# Side-chain changes in a minibinder against a GIY-YIG domain protein

The target is a GIY-YIG domain-containing protein from Nitrososphaerota: MLSIQILQYEFLGPIPLSEWGPPMEKLVYLILSRNKDKFDMVYVGDCQKTDEKSFFTSHEQFKCWLQKSGSEQSLYLAIFPMFESSEEKRHNVIQKIIAQYKPPCNNDDISEPKPDYVVRVSDDSDKDSDDSDKDSDDSDKDSKELNKDE

The starting design is a 91-residue minibinder: PSKSVLEKQLKVVNRLIDALDKNEISFKELRRQISEALEAIKKAGWGKDFEYLEKLHDYISKSKASSRKLKTNYLFALKMLQMFLREKINQ

In silico complex, binder last:
Amino acid sequence: MLSIQILQYEFLGPIPLSEWGPPMEKLVYLILSRNKDKFDMVYVGDCQKTDEKSFFTSHEQFKCWLQKSGSEQSLYLAIFPMFESSEEKRHNVIQKIIAQYKPPCNNDDISEPKPDYVVRVSDDSDKDSDDSDKDSDDSDKDSKELNKDE
Amino acid sequence: PSKSVLEKQLKVVNRLIDALDKNEISFKELRRQISEALEAIKKAGWGKDFEYLEKLHDYISKSKASSRKLKTNYLFALKMLQMFLREKINQ
């Protein structure tokens, strides 16, 4: 069976990212980097609905995924369907996973294009920074305990 | 709508997953049986709840992928259908 257990969630996969083409609706996905027979979690993301084959390759974090994995052939996908879920419900799942696994491309200091808050110096407009966070909810370790009672 | 159809189709899906894993079913026959399962679900009144699975099956059925990619995609579609069936049965 193609599945991996992440917290209380059973994700389908992993499969090579290049082999995925079917439409997706209302799910949480993982981007994994394979090194031999070991997988490292690189990113966790949300999907409301898409039938674009380029959904992943055109993703704003695709460059980060490639950098962490070393090649497109090392990128793998796993998905957790969340039927009829709200964006908020999927976001909560994502935050729990980020808190536990800290995937480098979700909270990466590499090149998040967003200034870290703040002040790109052009005044006090906080757009410019070395450390930026476009996803406003990089969870910390303390939210990890939520997965006990979900 | 009656959940007995869903339970019957869940047994079919479980058997198809096993057959596909073991390479004991052709893609032509697999496609036919998935279509038949989805049609039975629709005729029993569950069509709206499984609309995504119809889209997924249609996509894969028209795909020009290699045999390995088709097996992967069909296994994924069957697992999705299994999860949808389990969810609705347990509601």
């Amino acid at each position: 069976m193609l599945s991996i257990q992440i917290l209380q969630y059973e994700f389908l996969g992993p499969i090579p990212l290049s082999e995925w083409g079917p439409p997706m609706e209302k799910l949480v996905y993982l981007i994994l980097s394979r090194n031999k027979d070991k997988f490292d979690m690189v990113y966790v993301g949300d999907c409301q609905k898409t039938d674009e084959k380029s959904f992943f390759t055109s993703h704003e974090q695709f460059k980060c995924w490639l950098q962490k994995s070393g090649s497109e052939q090392s990128l793998y996908l796993a998905i957790f369907p969340m039927f009829e879920s709200s964006e908020e419900k999927r976001h909560n799942v994502i935050q729990k996973i980020i808190a536990q696994y800290k995937p480098p491309c979700n909270n990466d200091d590499i090149s998040e294009p967003k200034p870290d808050y703040v002040v790109r110096v052009s005044d006090d407009s906080d757009k410019d920074s070395d450390d930026s966070d476009k996803d406003s909810d990089d969870s910390d370790k303390d939210s990890k305990e939520l997965n006990k009672d979900e | 709508p009656s959940k007995s159809v869903l339970e019957k189709q869940l047994k079919v899906v479980n058997r198809l997953i096993d057959a596909l894993d073991k390479n004991e079913i052709s893609f032509k026959e697999l496609r036919r049986q998935i279509s038949e399962a989805l049609e039975a679900i629709k005729k029993a009144g569950w069509g709206k709840d499984f609309e995504y699975l119809e889209k997924l099956h249609d996509y894969i059925s028209k795909s020009k992928a290699s045999s390995r990619k088709l097996k992967t995609n069909y296994l994924f579609a069957l697992k999705m259908l299994q999860m949808f069936l389990r969810e609705k049965i347990n509601q």

The site combines target strand residues, including Leu12, Ile79 and Pro81, with a loop running from Trp20 to Glu25. Much of it is nonpolar, although the target's Glu19, Glu25 and Glu84 add negative charge. The binder meets this surface mainly through helices 3 and 4.

All structures and outcomes described here come from computation, with no experimental measurement. Each round changes the template, meaning the best design so far, and is judged against it.

## Round 1: Met80→Lys

Met80, in binder helix 4, rests against the target's Leu12 and Pro81. With lysine here, predicted binding is greatly reduced, and the starting design remains the template. The variant cannot be placed reliably on the target, probably because burying a charge among nonpolar side chains is costly.

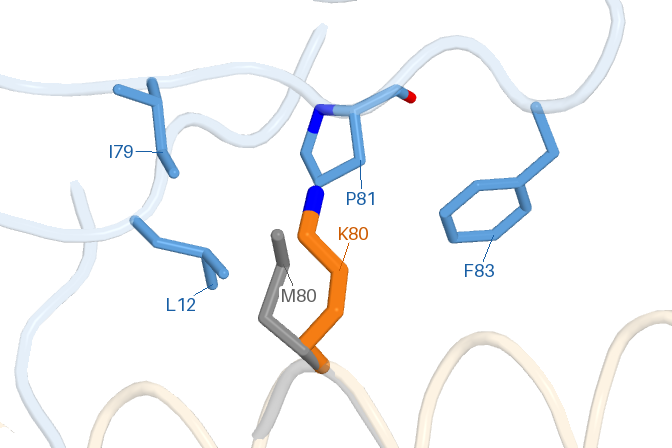
Met80→Lys is laid onto the earlier pose, with the old side chain gray, the new one orange, and target Leu12, Ile79, Pro81 and Phe83 blue. In every panel, a dashed line is a polar contact in that particular model; the text follows the consensus of the predictions, so the two can differ.

## Round 2: Ile17→Leu + Tyr59→Ser

Ile17, in binder helix 1, has no consistent partner. Tyr59, in helix 3, lies along target Gly21, Pro22 and Pro23 and hydrogen-bonds to the Gly21 backbone. The variant is a poorer predicted binder and is set aside. Its modelled position is uncertain. Serine may be too small to cover the loop, but this round cannot separate the two changes.

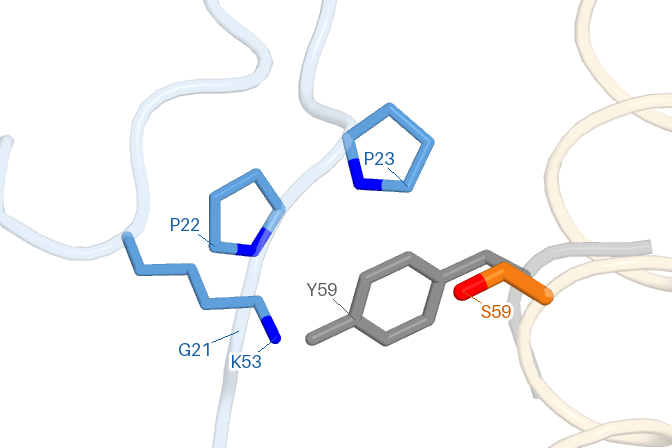
Tyr59→Ser is shown beside target Gly21, Pro22, Pro23 and Lys53.

## Round 3: Lys55→Arg

Lys55, in binder helix 3, forms a salt bridge with target Glu25 and sits near the like charge of target Lys49. Arginine is predicted to be advantageous and enters the template. Still close to Lys49, it keeps the Glu25 bridge and adds one to target Asp51. Its broad guanidinium group plausibly spans neighbouring carboxylates better than lysine's amine does.

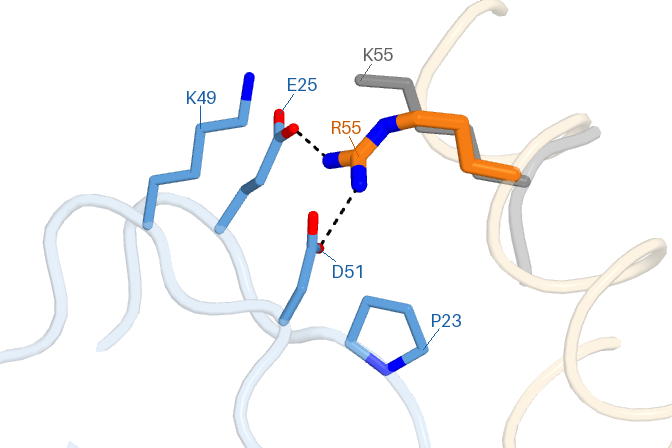
Lys55→Arg appears with target Pro23, Glu25, Lys49 and Asp51.

## Round 4: Tyr59→Ile

In the template, binder Tyr59 hydrogen-bonds to the target's Gly21 backbone and touches Gly21, Pro22, Pro23 and Lys53. The change is predicted to be severely damaging, so tyrosine stays. No dependable bound arrangement emerges. Isoleucine is shorter and branches near the backbone, which suggests that hydrophobicity without reach is insufficient here.

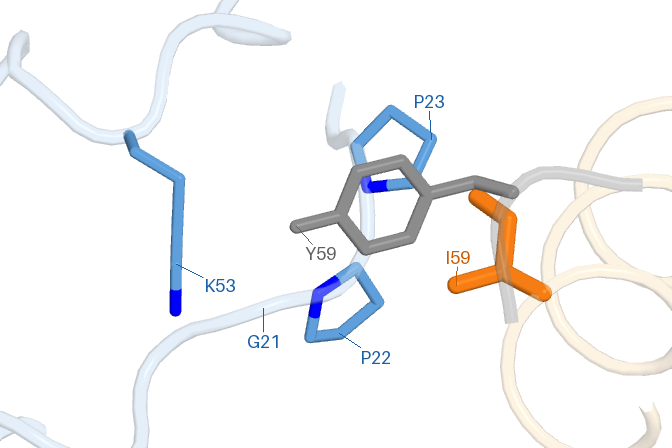
Tyr59→Ile is drawn against target Gly21, Pro22, Pro23 and Lys53.

## Round 5: Asp21→Ile + Arg55→Glu

Asp21, in binder helix 1, only grazes target Met1, while binder Arg55 pairs with target Glu25 and Asp51. Predicted binding is reduced, and neither change is kept. Ile21 finds no lasting contact. Glu55 forms a salt bridge with target Lys49 but also approaches Glu25. That repulsion may outweigh the new attraction, although the change at position 21 could contribute.

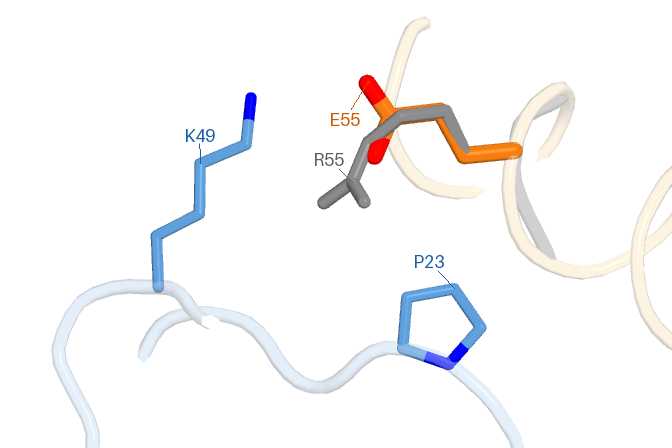
Arg55→Glu is shown near target Pro23 and Lys49, with the old binder laid onto the new pose.

## Round 6: Phe84→Arg

Phe84, in binder helix 4, leans on target Phe83. The arginine variant is a far better predicted binder and becomes the template. Arg84 still touches Phe83 and now also lies against target Glu84, forming a salt bridge. The binder shifts, and its Tyr52 loses packing against target Pro23. Arginine probably suits this spot because its hydrocarbon stem can cover the ring while its tip pairs with the adjacent acid.

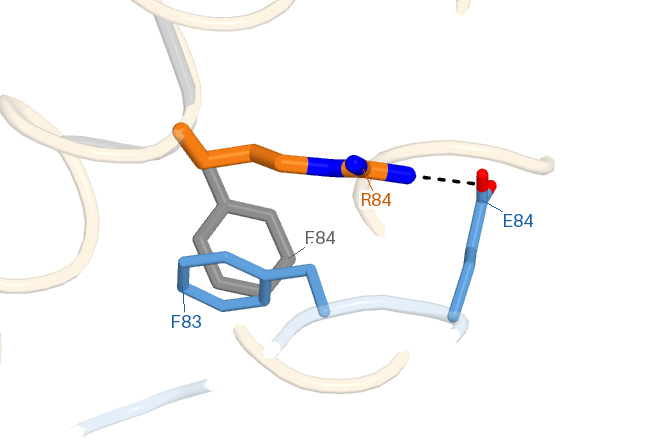
Phe84→Arg is shown with target Phe83 and Glu84, with the old binder superimposed on the new pose.

## Round 7: Lys79→Gly

Lys79, in binder helix 4, lies against target Met1 and Leu12. Predicted binding is essentially unchanged, and the template keeps lysine. Glycine scarcely reaches either residue. As the binder shifts, its Ile17, Leu53 and Ile60 meet target Met1, Phe83 and Pro22, respectively, while its Arg84 loses packing against target Glu84. These gains and losses may cancel.

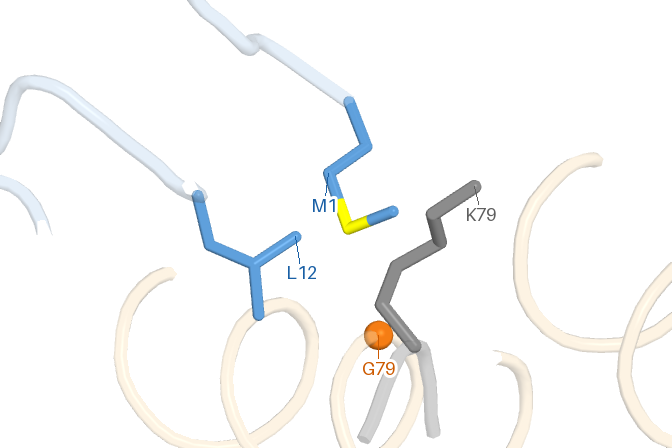
Lys79→Gly appears beside target Met1 and Leu12.

## Round 8: Phe76→Leu + Lys79→Gly

Phe76, in binder helix 4, contacts target Met1, Leu12, Gly13, Ile15, Trp20 and Ile79, and binder Lys79 also touches Met1 and Leu12. Together the changes improve predicted binding, and both are carried forward.

Leu76 nestles against target Leu12, Ile15, Trp20 and Ile79, while Gly79 makes only glancing contact. The binder shifts, with its Leu53, Ile60 and Arg84 behaving as in round 7, and its Asn73 gains a hydrogen bond to the target's Glu19 backbone. Since Gly79 alone is neutral, the gain points to Leu76, at least alongside glycine. The smaller side chain may let helix 4 settle more snugly.

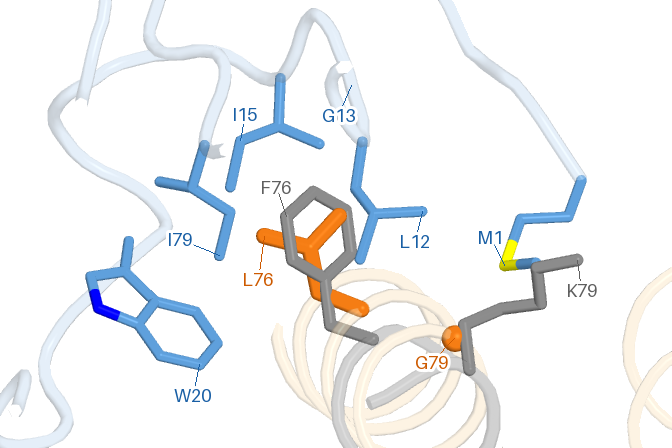
Phe76→Leu + Lys79→Gly is shown among target Met1, Leu12, Gly13, Ile15, Trp20 and Ile79.

## Round 9: Ile17→Leu + Tyr59→Arg

Binder Ile17 now touches target Met1, and binder Tyr59 covers target Gly21 to Pro23, retaining its hydrogen bond. The pair is predicted to be tolerated, with no gain to carry forward. Leu17 only brushes Met1, and Arg59 rests on Pro23 without the hydrogen bond. Binder Tyr52 and Leu56 gain packing against Pro23, while binder Ile60 and Asn73 lose it at target Pro22. A long side chain may thus stand in for tyrosine better than serine or isoleucine, though the templates differ.

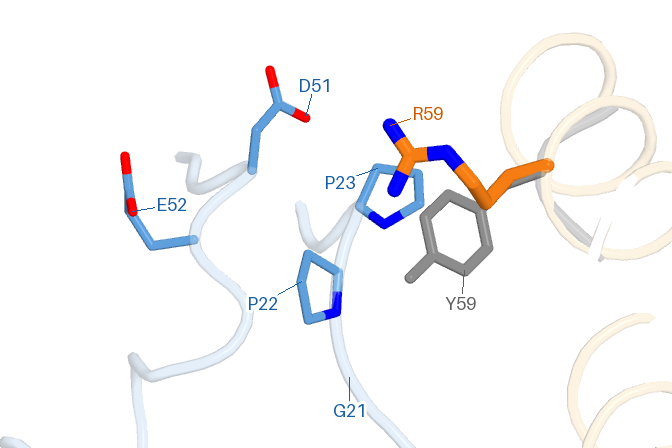
Tyr59→Arg is drawn with target Gly21, Pro22, Pro23, Asp51 and Glu52.

## Round 10: Ile17→Arg + Leu76→Phe

Binder Ile17 contacts target Met1, and binder Leu76 sits on the target patch of Leu12, Ile15, Trp20 and Ile79. The result is a poorer predicted binder, so the template stands. Arg17 skims target Leu2, and Phe76 misses Ile15. Binder Asn73 loses its hydrogen bond to target Glu19, and binder Met80 parts from target Trp20. This fits a preference for leucine at position 76, but Arg17 may share the blame.

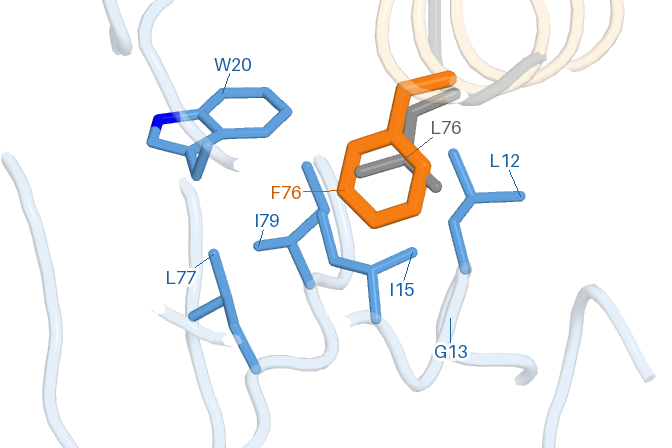
Leu76→Phe appears among target residues including Leu12, Ile15, Trp20 and Ile79.

## Round 11: Asp21→Glu

Binder Asp21 now hydrogen-bonds to the backbone of target Met1. Lengthening it leaves predicted binding about the same, and aspartate is retained. Glu21 makes the same bond, and binder Thr72 gains packing against target Glu19. Either acid appears able to do the job.

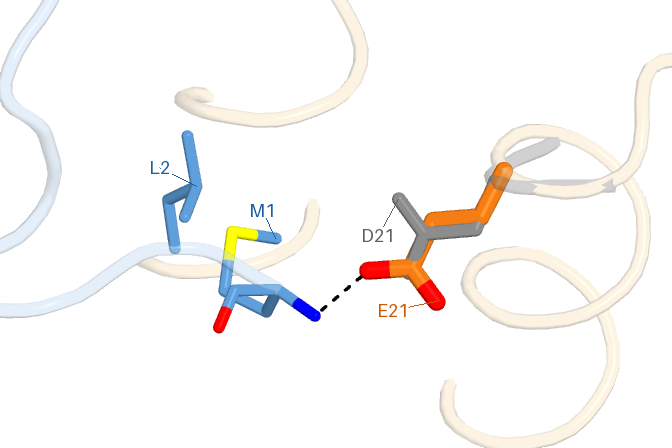
Asp21→Glu is shown next to target Met1 and Leu2.

## Round 12: Leu76→Ser

Binder Leu76 covers the target's Leu12, Ile15, Trp20 and Ile79. Serine sharply reduces predicted binding and is not adopted. It loses Ile79 and hardly reaches the others, while binder Tyr52 picks up target Phe83. A small polar side chain probably leaves the hydrophobic patch poorly filled.

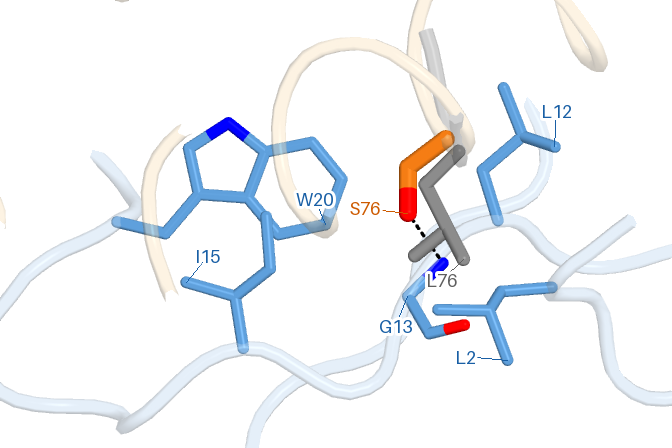
Leu76→Ser is shown near target Leu12, Ile15 and Trp20, with the old binder laid onto the new pose.

## Round 13: Leu76→Glu

Binder Leu76 again starts on the nonpolar patch around target Trp20. The variant is a much poorer predicted binder, and leucine stays. Glu76 gives up that packing and lies near the like charge of target Glu10. Binder Leu53 and Leu56 lose target Phe83 and Pro22, respectively, and binder Tyr59 loses its hydrogen bond. Repulsion and the cost of burying a carboxylate likely unsettle the wider interface.

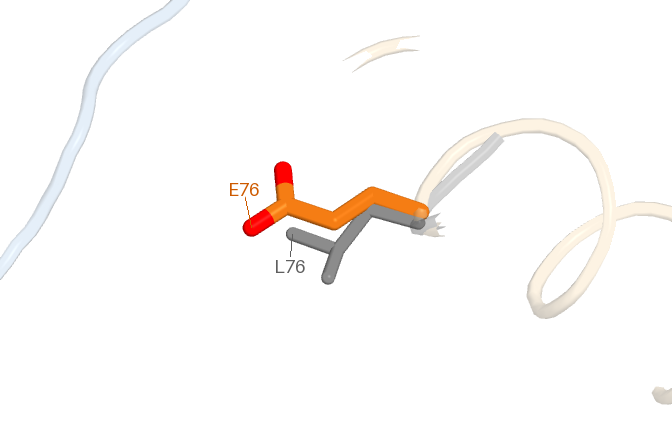
Leu76→Glu is shown with the old binder laid onto the new pose and no target residue near enough to draw.

## Round 14: Ala77→Phe + Leu85→Ile

Ala77 and Leu85, both in binder helix 4, make no persistent contact with the target. Predicted binding is effectively unchanged, as is the template. Neither new residue engages the target, which may explain the tolerance. Binder Asn73 loses its hydrogen bond to the target's Glu19 backbone without evident cost.

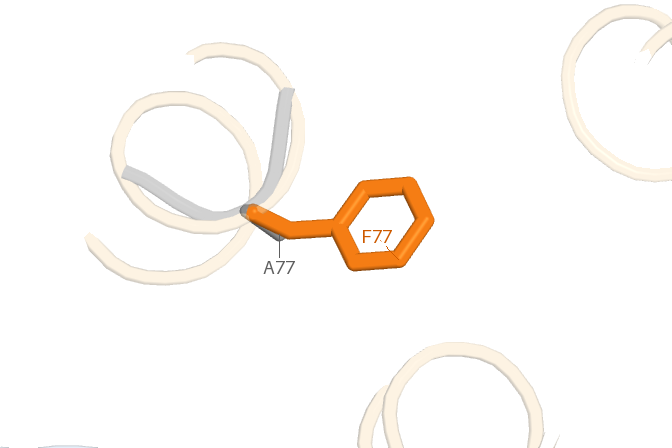
Ala77→Phe is shown with no target residue close enough to draw.

## Round 15: Leu76→Lys

Lysine replaces the binder leucine that rests on target Leu12, Ile15, Trp20 and Ile79. This is predicted to be highly damaging, and the variant is dropped. No trustworthy model of the complex results. Taken with glutamate, this suggests that the patch rejects charge of either sign.

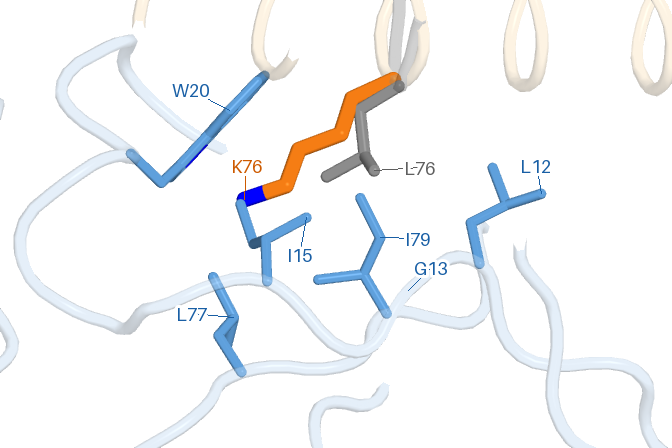
Leu76→Lys is laid onto the earlier pose, near target Leu12, Ile15, Trp20 and Ile79.

## Round 16: Met83→His

Met83, in binder helix 4, touches target Leu12, Phe80 and Pro81. Histidine is predicted to be tolerated but offers no advantage, so methionine remains. His83 keeps Phe80 and Pro81, trades Leu12 for target Phe83, and hydrogen-bonds to the Pro81 backbone. The exchange seems roughly even.

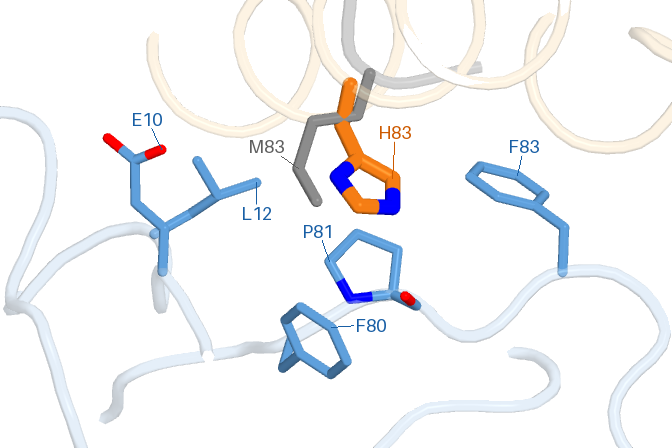
Met83→His appears with target Glu10, Leu12, Phe80, Pro81 and Phe83.

## The resulting design

The best design overall comes from round 8 and carries Lys55→Arg + Phe76→Leu + Lys79→Gly + Phe84→Arg. It is a far better predicted binder than the start, with a confidently modelled interface.

Its sequence is: PSKSVLEKQLKVVNRLIDALDKNEISFKELRRQISEALEAIKKAGWGKDFEYLERLHDYISKSKASSRKLKTNYLLALGMLQMRLREKINQ

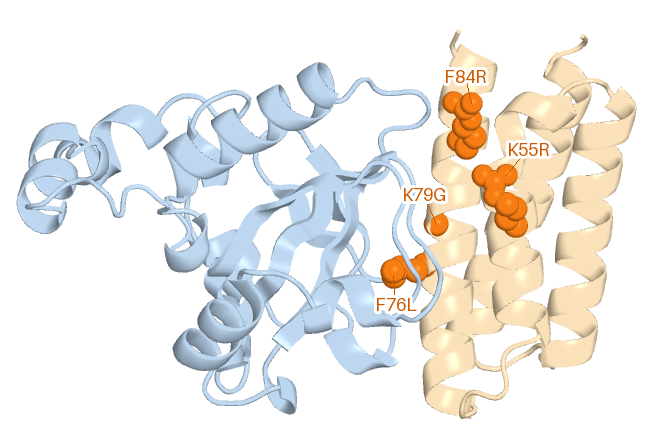
The whole final complex shows the target in pale blue, the binder in pale orange, and side chains that differ from the start as orange spheres.

## What this target wants from a binder

The predictions favor a nonpolar centre on binder helix 4. Leucine is the best residue tried at position 76, facing target Leu12, Ile15, Trp20 and Ile79, with binder Met80 alongside. Around this centre they favor arginine at binder position 55, beside target Glu25, and especially at 84, beside target Phe83 and Glu84.

Binder position 59 appears to need enough reach to lie on the target's proline loop, which tyrosine provides and arginine may match. Binder positions 21, 77, 79, 83 and 85 accept at least some variation.

The predictions argue against serine or charge at binder position 76, lysine at 80, shorter side chains at 59 and, less certainly, an acid at 55.